Side-chain changes in a minibinder against a Methanobacterium HEAT repeat protein

The binder covers a largely helical surface near the C-terminal end of a PBS lyase HEAT domain repeat-containing protein from Methanobacterium. This surface mixes hydrophobic and charged side chains and runs into a terminal loop. The binder is a helical protein of 78 residues.

Target sequence, possibly one domain of the protein: MEMDEKDVAGLIENLNDPDWDVRNYIADILVKIGEPAINPLIKALKNDDLDIRMEAARVLGRIGNKKALTPLIGALKDEDVNFRKQAASAINKIIDKGTVPK

Starting binder sequence: SDELREEAEELIEEIIEALREIAEEDDEESLEAALSIVKRLIKSLEAVDVDDEEIEEKIEELKEIAEFLKEKLEELKQ

The predicted pose of the binder on its target:
Amino acid sequence: MEMDEKDVAGLIENLNDPDWDVRNYIADILVKIGEPAINPLIKALKNDDLDIRMEAARVLGRIGNKKALTPLIGALKDEDVNFRKQAASAINKIIDKGTVPK
Amino acid sequence: SDELREEAEELIEEIIEALREIAEEDDEESLEAALSIVKRLIKSLEAVDVDDEEIEEKIEELKEIAEFLKEKLEELKQ
């Protein structure tokens, strides 16, 4: 069955689970999904729930797709210092994978 | 391909505009994050061995932003 944005959105809504192991398991699934998860994760950078914003940035950094760079830089204006730091970390991970084709 | 290269150049331009917006903020942590990102992006772009005038221009723009951020950060720390 092909994953779509609705299925991915359901996974993202659970990125705020209080159990670190559950959050990490869901994050691993989203990274394995890859490209289809990128746009929903970018939308999650604006989620009202800080934990979801934090985990969305972390997962986008792990996926490493440059499409997330501009939205993540926008997240550097967020009121929460920890989310800004997570966004910066994700940005640096994506940059390290290269932004210009060789 | 030239098409992929052109898409990358457009992305870098969008990143530059976002960084310029961050540079207008007075929040020290955001400015420090932006400076770190600018420096890393410059290093990444300089490591790409391409003879491309537009990429070189983007590197120069990023260097200007880095200098602006450095100066603004020094002012805020005073």

All structures and binding outcomes here are computer predictions rather than measurements. Each candidate is built from and compared with the reference, the best design up to that point. Changes always refer to binder residues and come in pairs, so their individual effects are uncertain.

Candidate 1 introduces L4->E/A18->E in helix 1, where L4 rests on the target's P101 and A18 on its I73. Predicted binding is stronger, and this becomes the reference. E4 stays against P101, while E18 keeps I73, reaches target G74 and forms a salt bridge with target K77. Glutamate can offer both a short nonpolar stem and a charged tip, which plausibly suits this spot, though E4 may account for some or all of the gain.

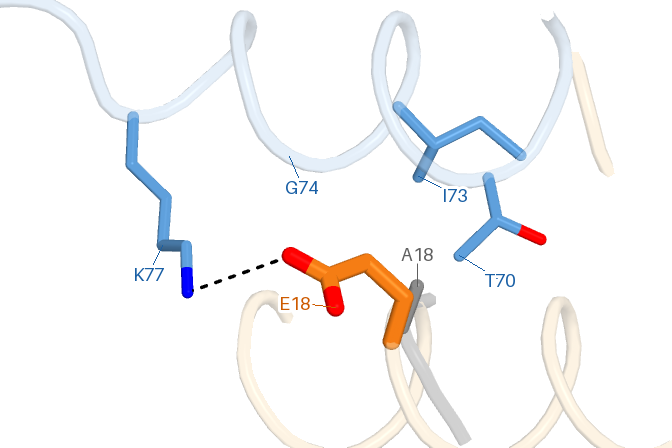
A18->E with target T70, I73, G74 and K77; close-ups show the old side chain in gray, the new in orange and target residues in blue. In every panel, a dashed line is a polar contact in that particular model; the text counts only contacts that most of the models share.

In candidate 2, R5->I/E14->T alters helix 1 residues that only graze the target, R5 at V100 and P101 and E14 at T70. The modelled interaction gets weaker. T14 sits more firmly on T70 and I5 brushes P101, but binder L19 and I22 lose target I73, and E18 loses target G74. Both new residues are beta-branched and less suited to a helix, which may unsettle this packing.

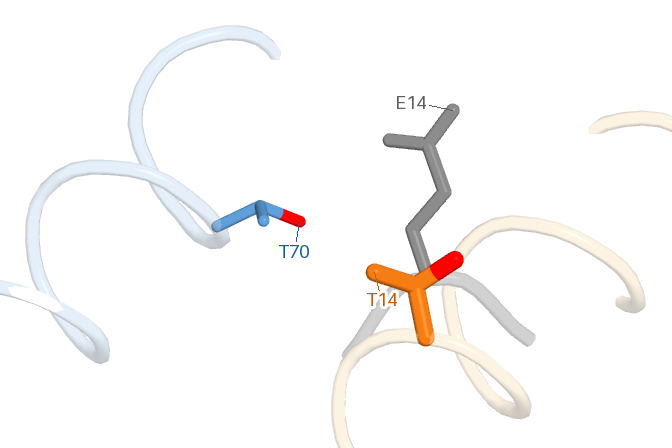
E14->T beside target T70.

Candidate 3, E18->R/D27->G, replaces the salt-bridge partner of target K77 and a loop aspartate lying lightly against target R84. Predicted binding is much weaker, and the binder can no longer be placed reliably. R18 would bring a positive charge near K77, and glycine may loosen the loop, but there are no dependable contacts to confirm either idea.

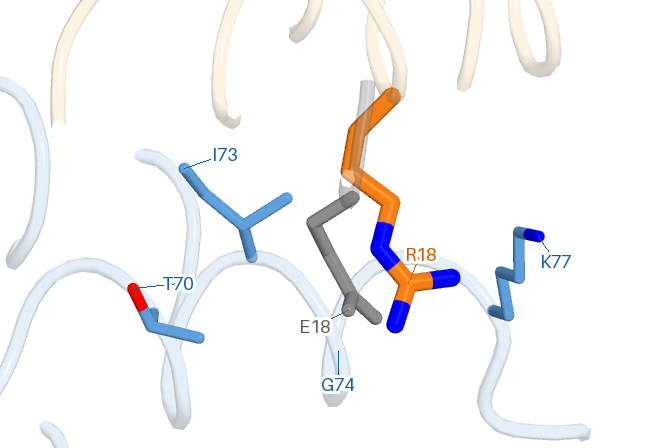
E18->R with target T70, I73, G74 and K77.

Candidate 4 makes L11->Y/D27->E. L11 in helix 1 lies against target K66, and D27 is at the edge of target R84. The pair is computed to be unfavorable. Y11 keeps K66 and hydrogen bonds to the backbone of target T99, while E27 forms a salt bridge with R84. These added interactions do not explain the decline.

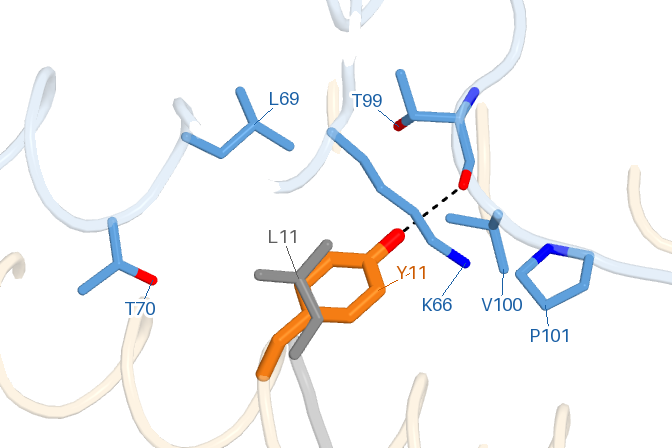
L11->Y among target K66, L69, T70, T99, V100 and P101.

Candidate 5 is R5->M/R40->T. R5 skims the target's V100 and P101, while R40 in helix 2 lies across its N92 and I95 and pairs with its D96. Predicted binding weakens. M5 settles onto V100 and P101, and T40 retains I95 and hydrogen bonds to N92. Binder S36 and S44 also gain hydrogen bonds. However, the D96 salt bridge disappears and helix 1 loses some packing on target I73 and G74, losses that may outweigh the gains.

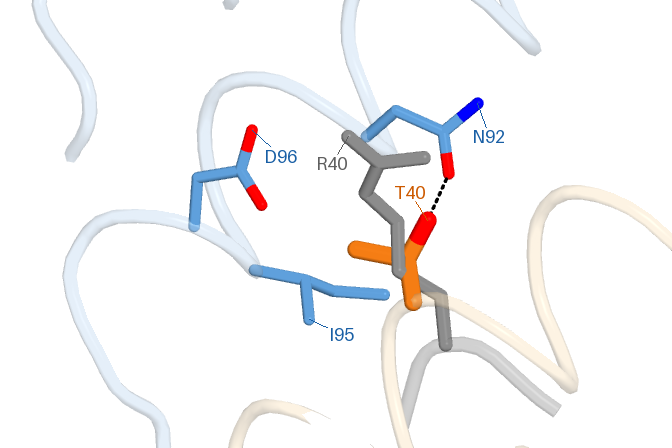
R40->T with target N92, I95 and D96.

With E4->A/L41->V, candidate 6 shortens the residue against target P101 and the helix 2 leucine against target I95. The modelled interaction becomes much weaker. A4 has no lasting contact, V41 only grazes I95, and binder A8 and L45 both leave target V100. The shorter side chains seem to leave the target's terminal region poorly supported.

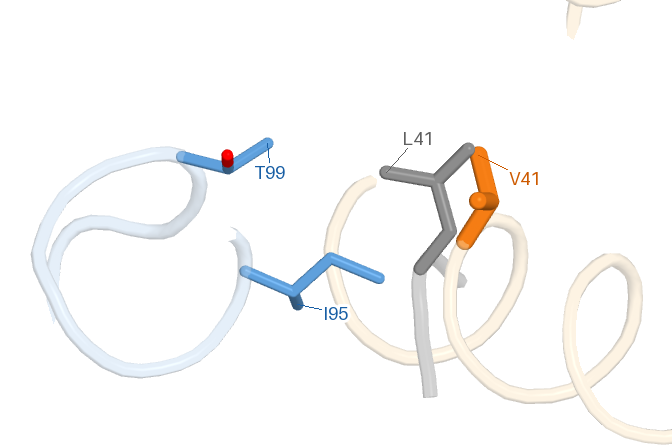
L41->V near target I95 and T99.

Candidate 7 tries L11->F/D27->Q at the leucine touching target K66 and the aspartate bordering target R84. Predicted binding is weaker than for the reference. F11 contacts both K66 and target L69, and Q27 hydrogen bonds to R84. Again the contacts offer no clear cause, although an aromatic ring may fit position 11 less comfortably than leucine.

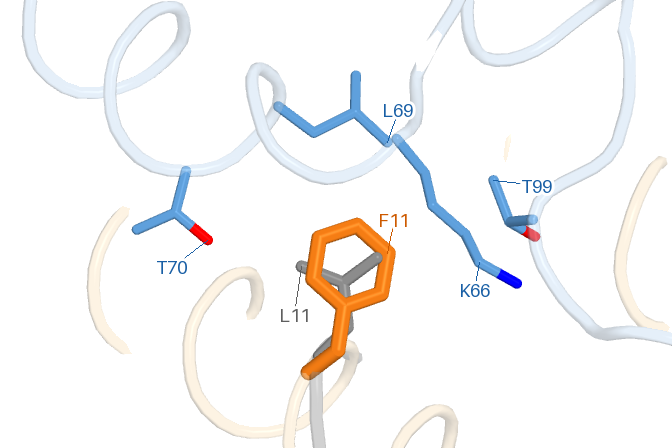
L11->F with target K66, L69, T70 and T99.

In candidate 8, E29->T/R40->L removes the helix 2 partners in salt bridges with target R84 and D96, respectively. This is computed to be strongly unfavorable. T29 touches target V81 and L40 still covers target N92 and I95, but both bridges are gone, and binder A8 loses target V100. Nonpolar contact is probably a poor substitute beside these charged groups.

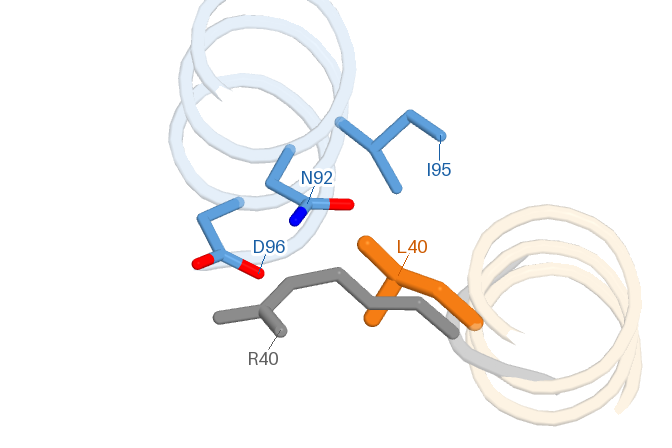
L40, from the change R40->L, with target N92, I95 and D96.

Candidate 9, E18->A/S30->A, trims the glutamate that contacts target I73, G74 and K77 and the helix 2 serine that hydrogen bonds to the backbone of target L76. Predicted binding is about the same, and the reference is retained. A18 keeps only I73, and A30 lightly touches target L76 and R84. The lost polar interactions may be worth little, or alanine's preference for helices may compensate. This cautions against crediting E18 alone for candidate 1.

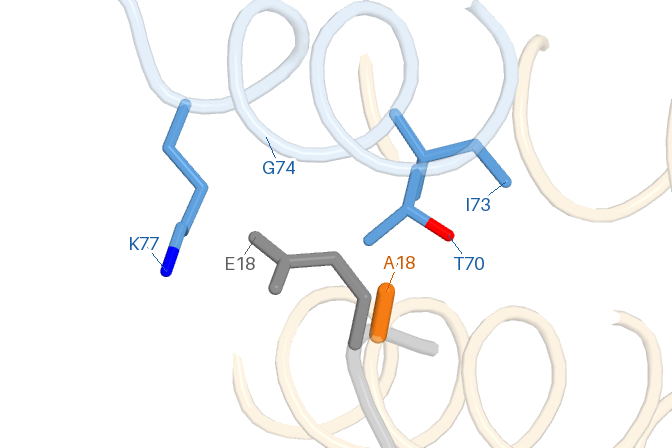
E18->A with target T70, I73, G74 and K77.

Candidate 10 combines E29->N/I55->E. E29 pairs with target R84, and I55 in helix 3 just reaches target V100. The modelled interaction weakens. N29 only brushes target V81 and R84, and E55 makes no persistent contact. Binder V48 gains target P101, but A8 loses V100. Neutralizing position 29 is a plausible cost, as is putting a charge where isoleucine may support the binder's core.

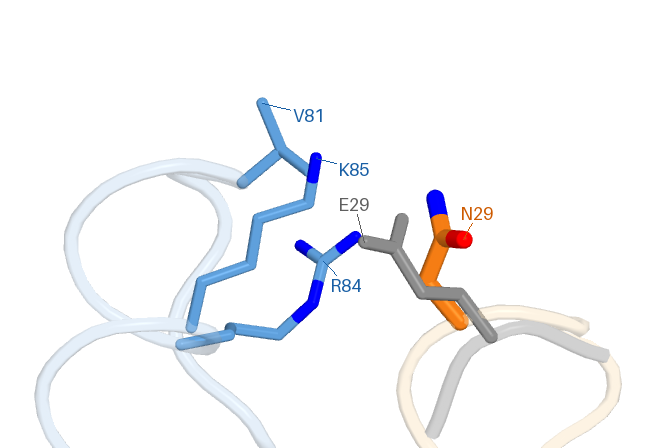
E29->N near target V81, R84 and K85.

Candidate 11 carries A33->L/R40->N in helix 2. A33 touches target L76, while R40 contacts target N92 and I95 and is salt-bridged to D96. The pair is computed to be favorable and joins E4 and E18 in a new reference. L33 reaches the target's R84, K85 and A88, N40 hydrogen bonds to N92 and D96, and binder I37 gains A88. Binder E18 trades target G74 for T70. Leucine probably fills spare room, while asparagine keeps a polar link to D96 that neither threonine nor leucine makes at position 40.

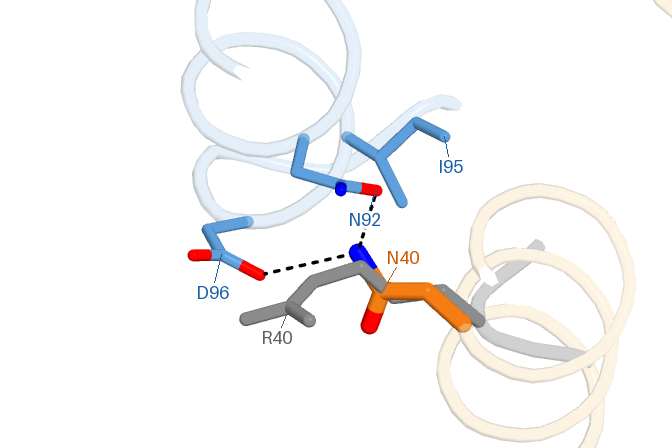
R40->N with target N92, I95 and D96.

Candidate 12 makes I12->L/S44->H at marginal contacts, with I12 in helix 1 near target V100 and S44 in helix 2 near target I95, G98 and T99. Predicted binding gets weaker. H44 lies against I95 and hydrogen bonds to target D96, but L12 has no stable contact and binder V48 loses V100. A better hold on the target's helix may come at the expense of its loop.

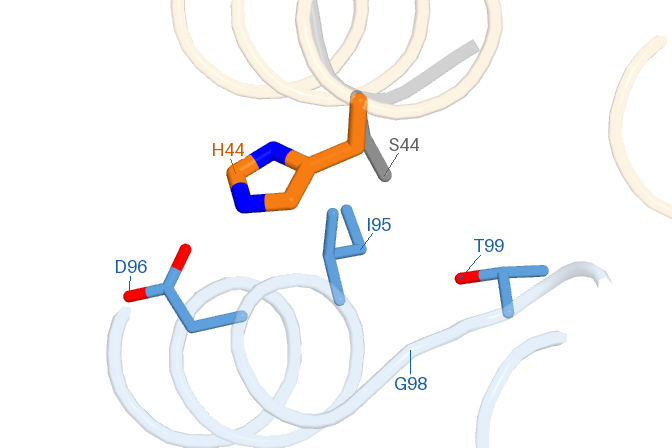
S44->H with target I95, D96, G98 and T99.

Candidate 13 is E29->R/I37->R. In the reference, E29 touches target V81 and pairs with R84 and K85, while I37 in helix 2 rests on target L76, A88 and I91. The modelled interaction is far weaker, with no trustworthy arrangement of the complex. Likely causes are repulsion at position 29 and a bulky charge forced into a hydrophobic patch at position 37.

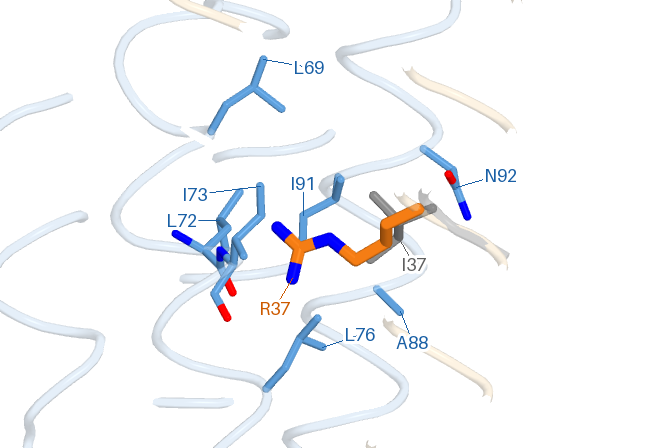
I37->R, with the variant laid onto the earlier design's pose, among target L69, L72, I73, L76, A88, I91 and N92.

In candidate 14, L41->V/L45->N replaces the helix 2 leucines that meet target I95 and V100, respectively. Predicted binding falls sharply. Both contacts persist and N45 hydrogen bonds to target T99, but binder I15 loses target L69 and V48 loses V100. Reduced hydrophobic bulk may loosen the surrounding interface. Both candidates containing V41 fare much worse, although neither isolates it.

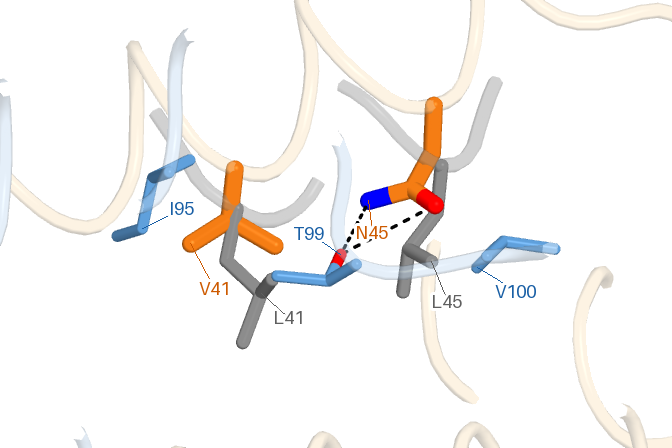
L41->V/L45->N with target I95, T99 and V100.

Candidate 15 introduces L11->H/I37->P, changing the leucine on target K66 and the isoleucine on target L76, A88 and I91. The result is computed to be highly unfavorable. H11 hydrogen bonds to the K66 backbone and touches target K67, but P37 retains only I91. Binder E14, S30 and N40 lose hydrogen bonds to target T70, R84 and D96, respectively. Proline probably distorts helix 2 as well as uncovering the hydrophobic patch.

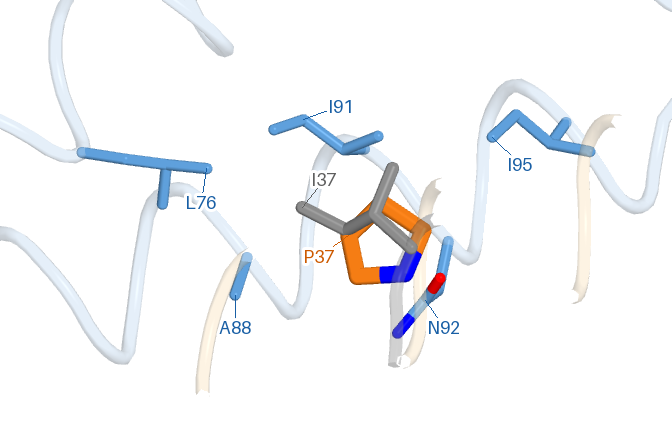
I37->P with target L76, A88, I91, N92 and I95.

Candidate 16, I15->V/I22->M, alters helix 1, where I15 contacts target L69 and I73 and I22 contacts target I73, L76 and K77. The modelled interaction is weaker. V15 keeps only I73 and M22 only L76. Thinner coverage of this hydrophobic strip apparently outweighs new contacts from binder S36 and N40 around target N92 and I95.

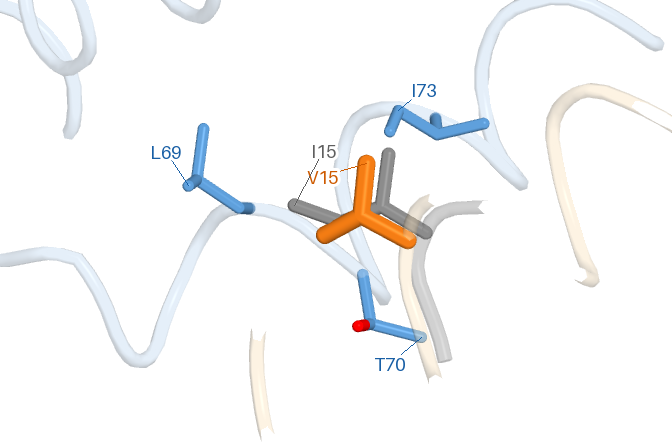
I15->V with target L69, T70 and I73.

Candidate 17 applies E4->L/I15->Y to the residues facing target P101 and the target's L69 and I73, respectively. Predicted binding is far weaker. Y15 keeps those neighbors, adds target T70 and hydrogen bonds to the backbone of target K66. Yet L4 makes no regular contact, and binder A8 and E18 lose target V100 and T70. The large ring may displace helix 1, though losing E4 could also matter.

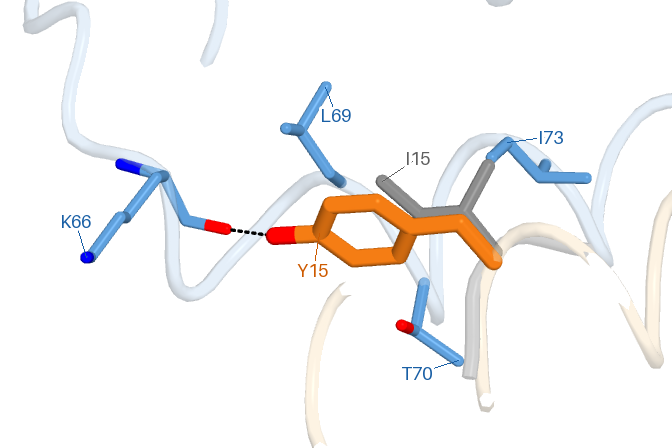
I15->Y with target K66, L69, T70 and I73.

Candidate 18 makes I22->V/K70->E. I22 sits against target I73, L76 and K77, while binder K70 in helix 3 has no consistent target contact. The modelled interaction gets stronger, and both changes enter the reference. V22 keeps the same neighbors and E70 remains off the interface. Binder E18 regains target G74, while E14 loses its hydrogen bond to target T70. The contacts do not clearly explain the gain. Valine may fit more snugly, or added negative charge may complement this lysine-rich surface from a distance.

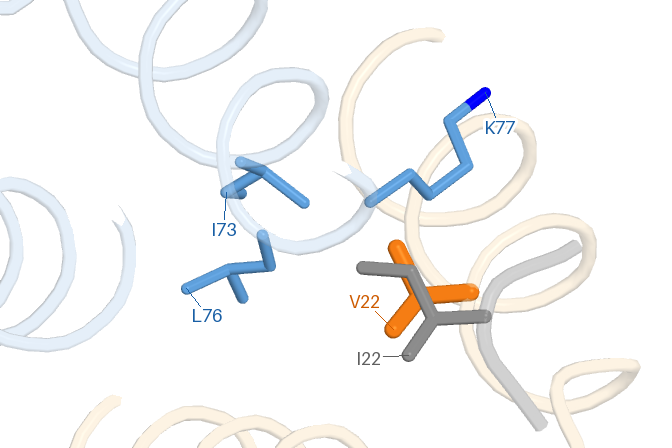
I22->V with target I73, L76 and K77.

Candidate 18 is the best design overall, carrying L4->E/A18->E/I22->V/A33->L/R40->N/K70->E. Its predicted binding is much stronger than that of the starting design, and its interface is modelled with confidence.

Final binder sequence: SDEEREEAEELIEEIIEELREVAEEDDEESLELALSIVKNLIKSLEAVDVDDEEIEEKIEELKEIAEFLEEKLEELKQ

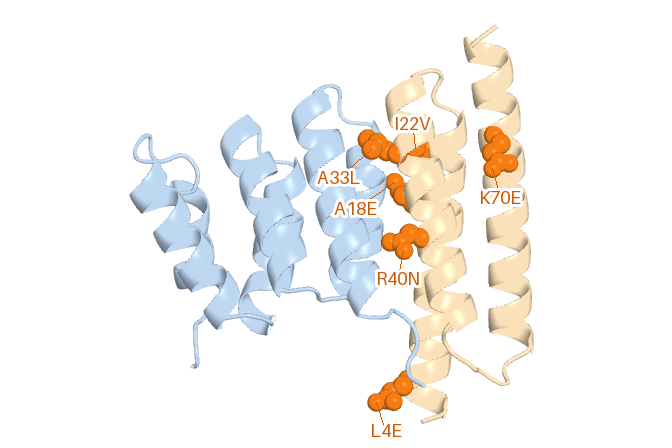
The final complex, with the target in pale blue, the binder in pale orange and side chains that differ from the start as orange spheres.

The predictions favor aliphatic side chains along the middle of this interface. Binder I15, L19 and V22 cover the target's strip of L69, I73 and L76, while L33 and I37 fill the area around its L76, A88 and I91. Leucines at binder positions 41 and 45 meet target I95 and V100, and binder E4 and A8 support the target's terminal loop. Around this core, the favored binder has acidic residues at 18, 21, 27 and 29 facing target K77 and R84, although position 18 tolerates alanine when paired with A30. At binder position 40, a polar side chain that reaches target N92 and D96 is preferred, with asparagine accompanying L33 in the best design.

With the caveat that every change is tested in a pair, the predictions argue against arginine at binder positions 18, 29 or 37, proline at 37, aromatic rings at 11 or 15, loss of the glutamates at 4 or 29, and smaller side chains at 15, 41 or 45. An extra hydrogen bond or salt bridge often fails to improve predicted binding, especially when packing on target L69, I73 or V100 is lost.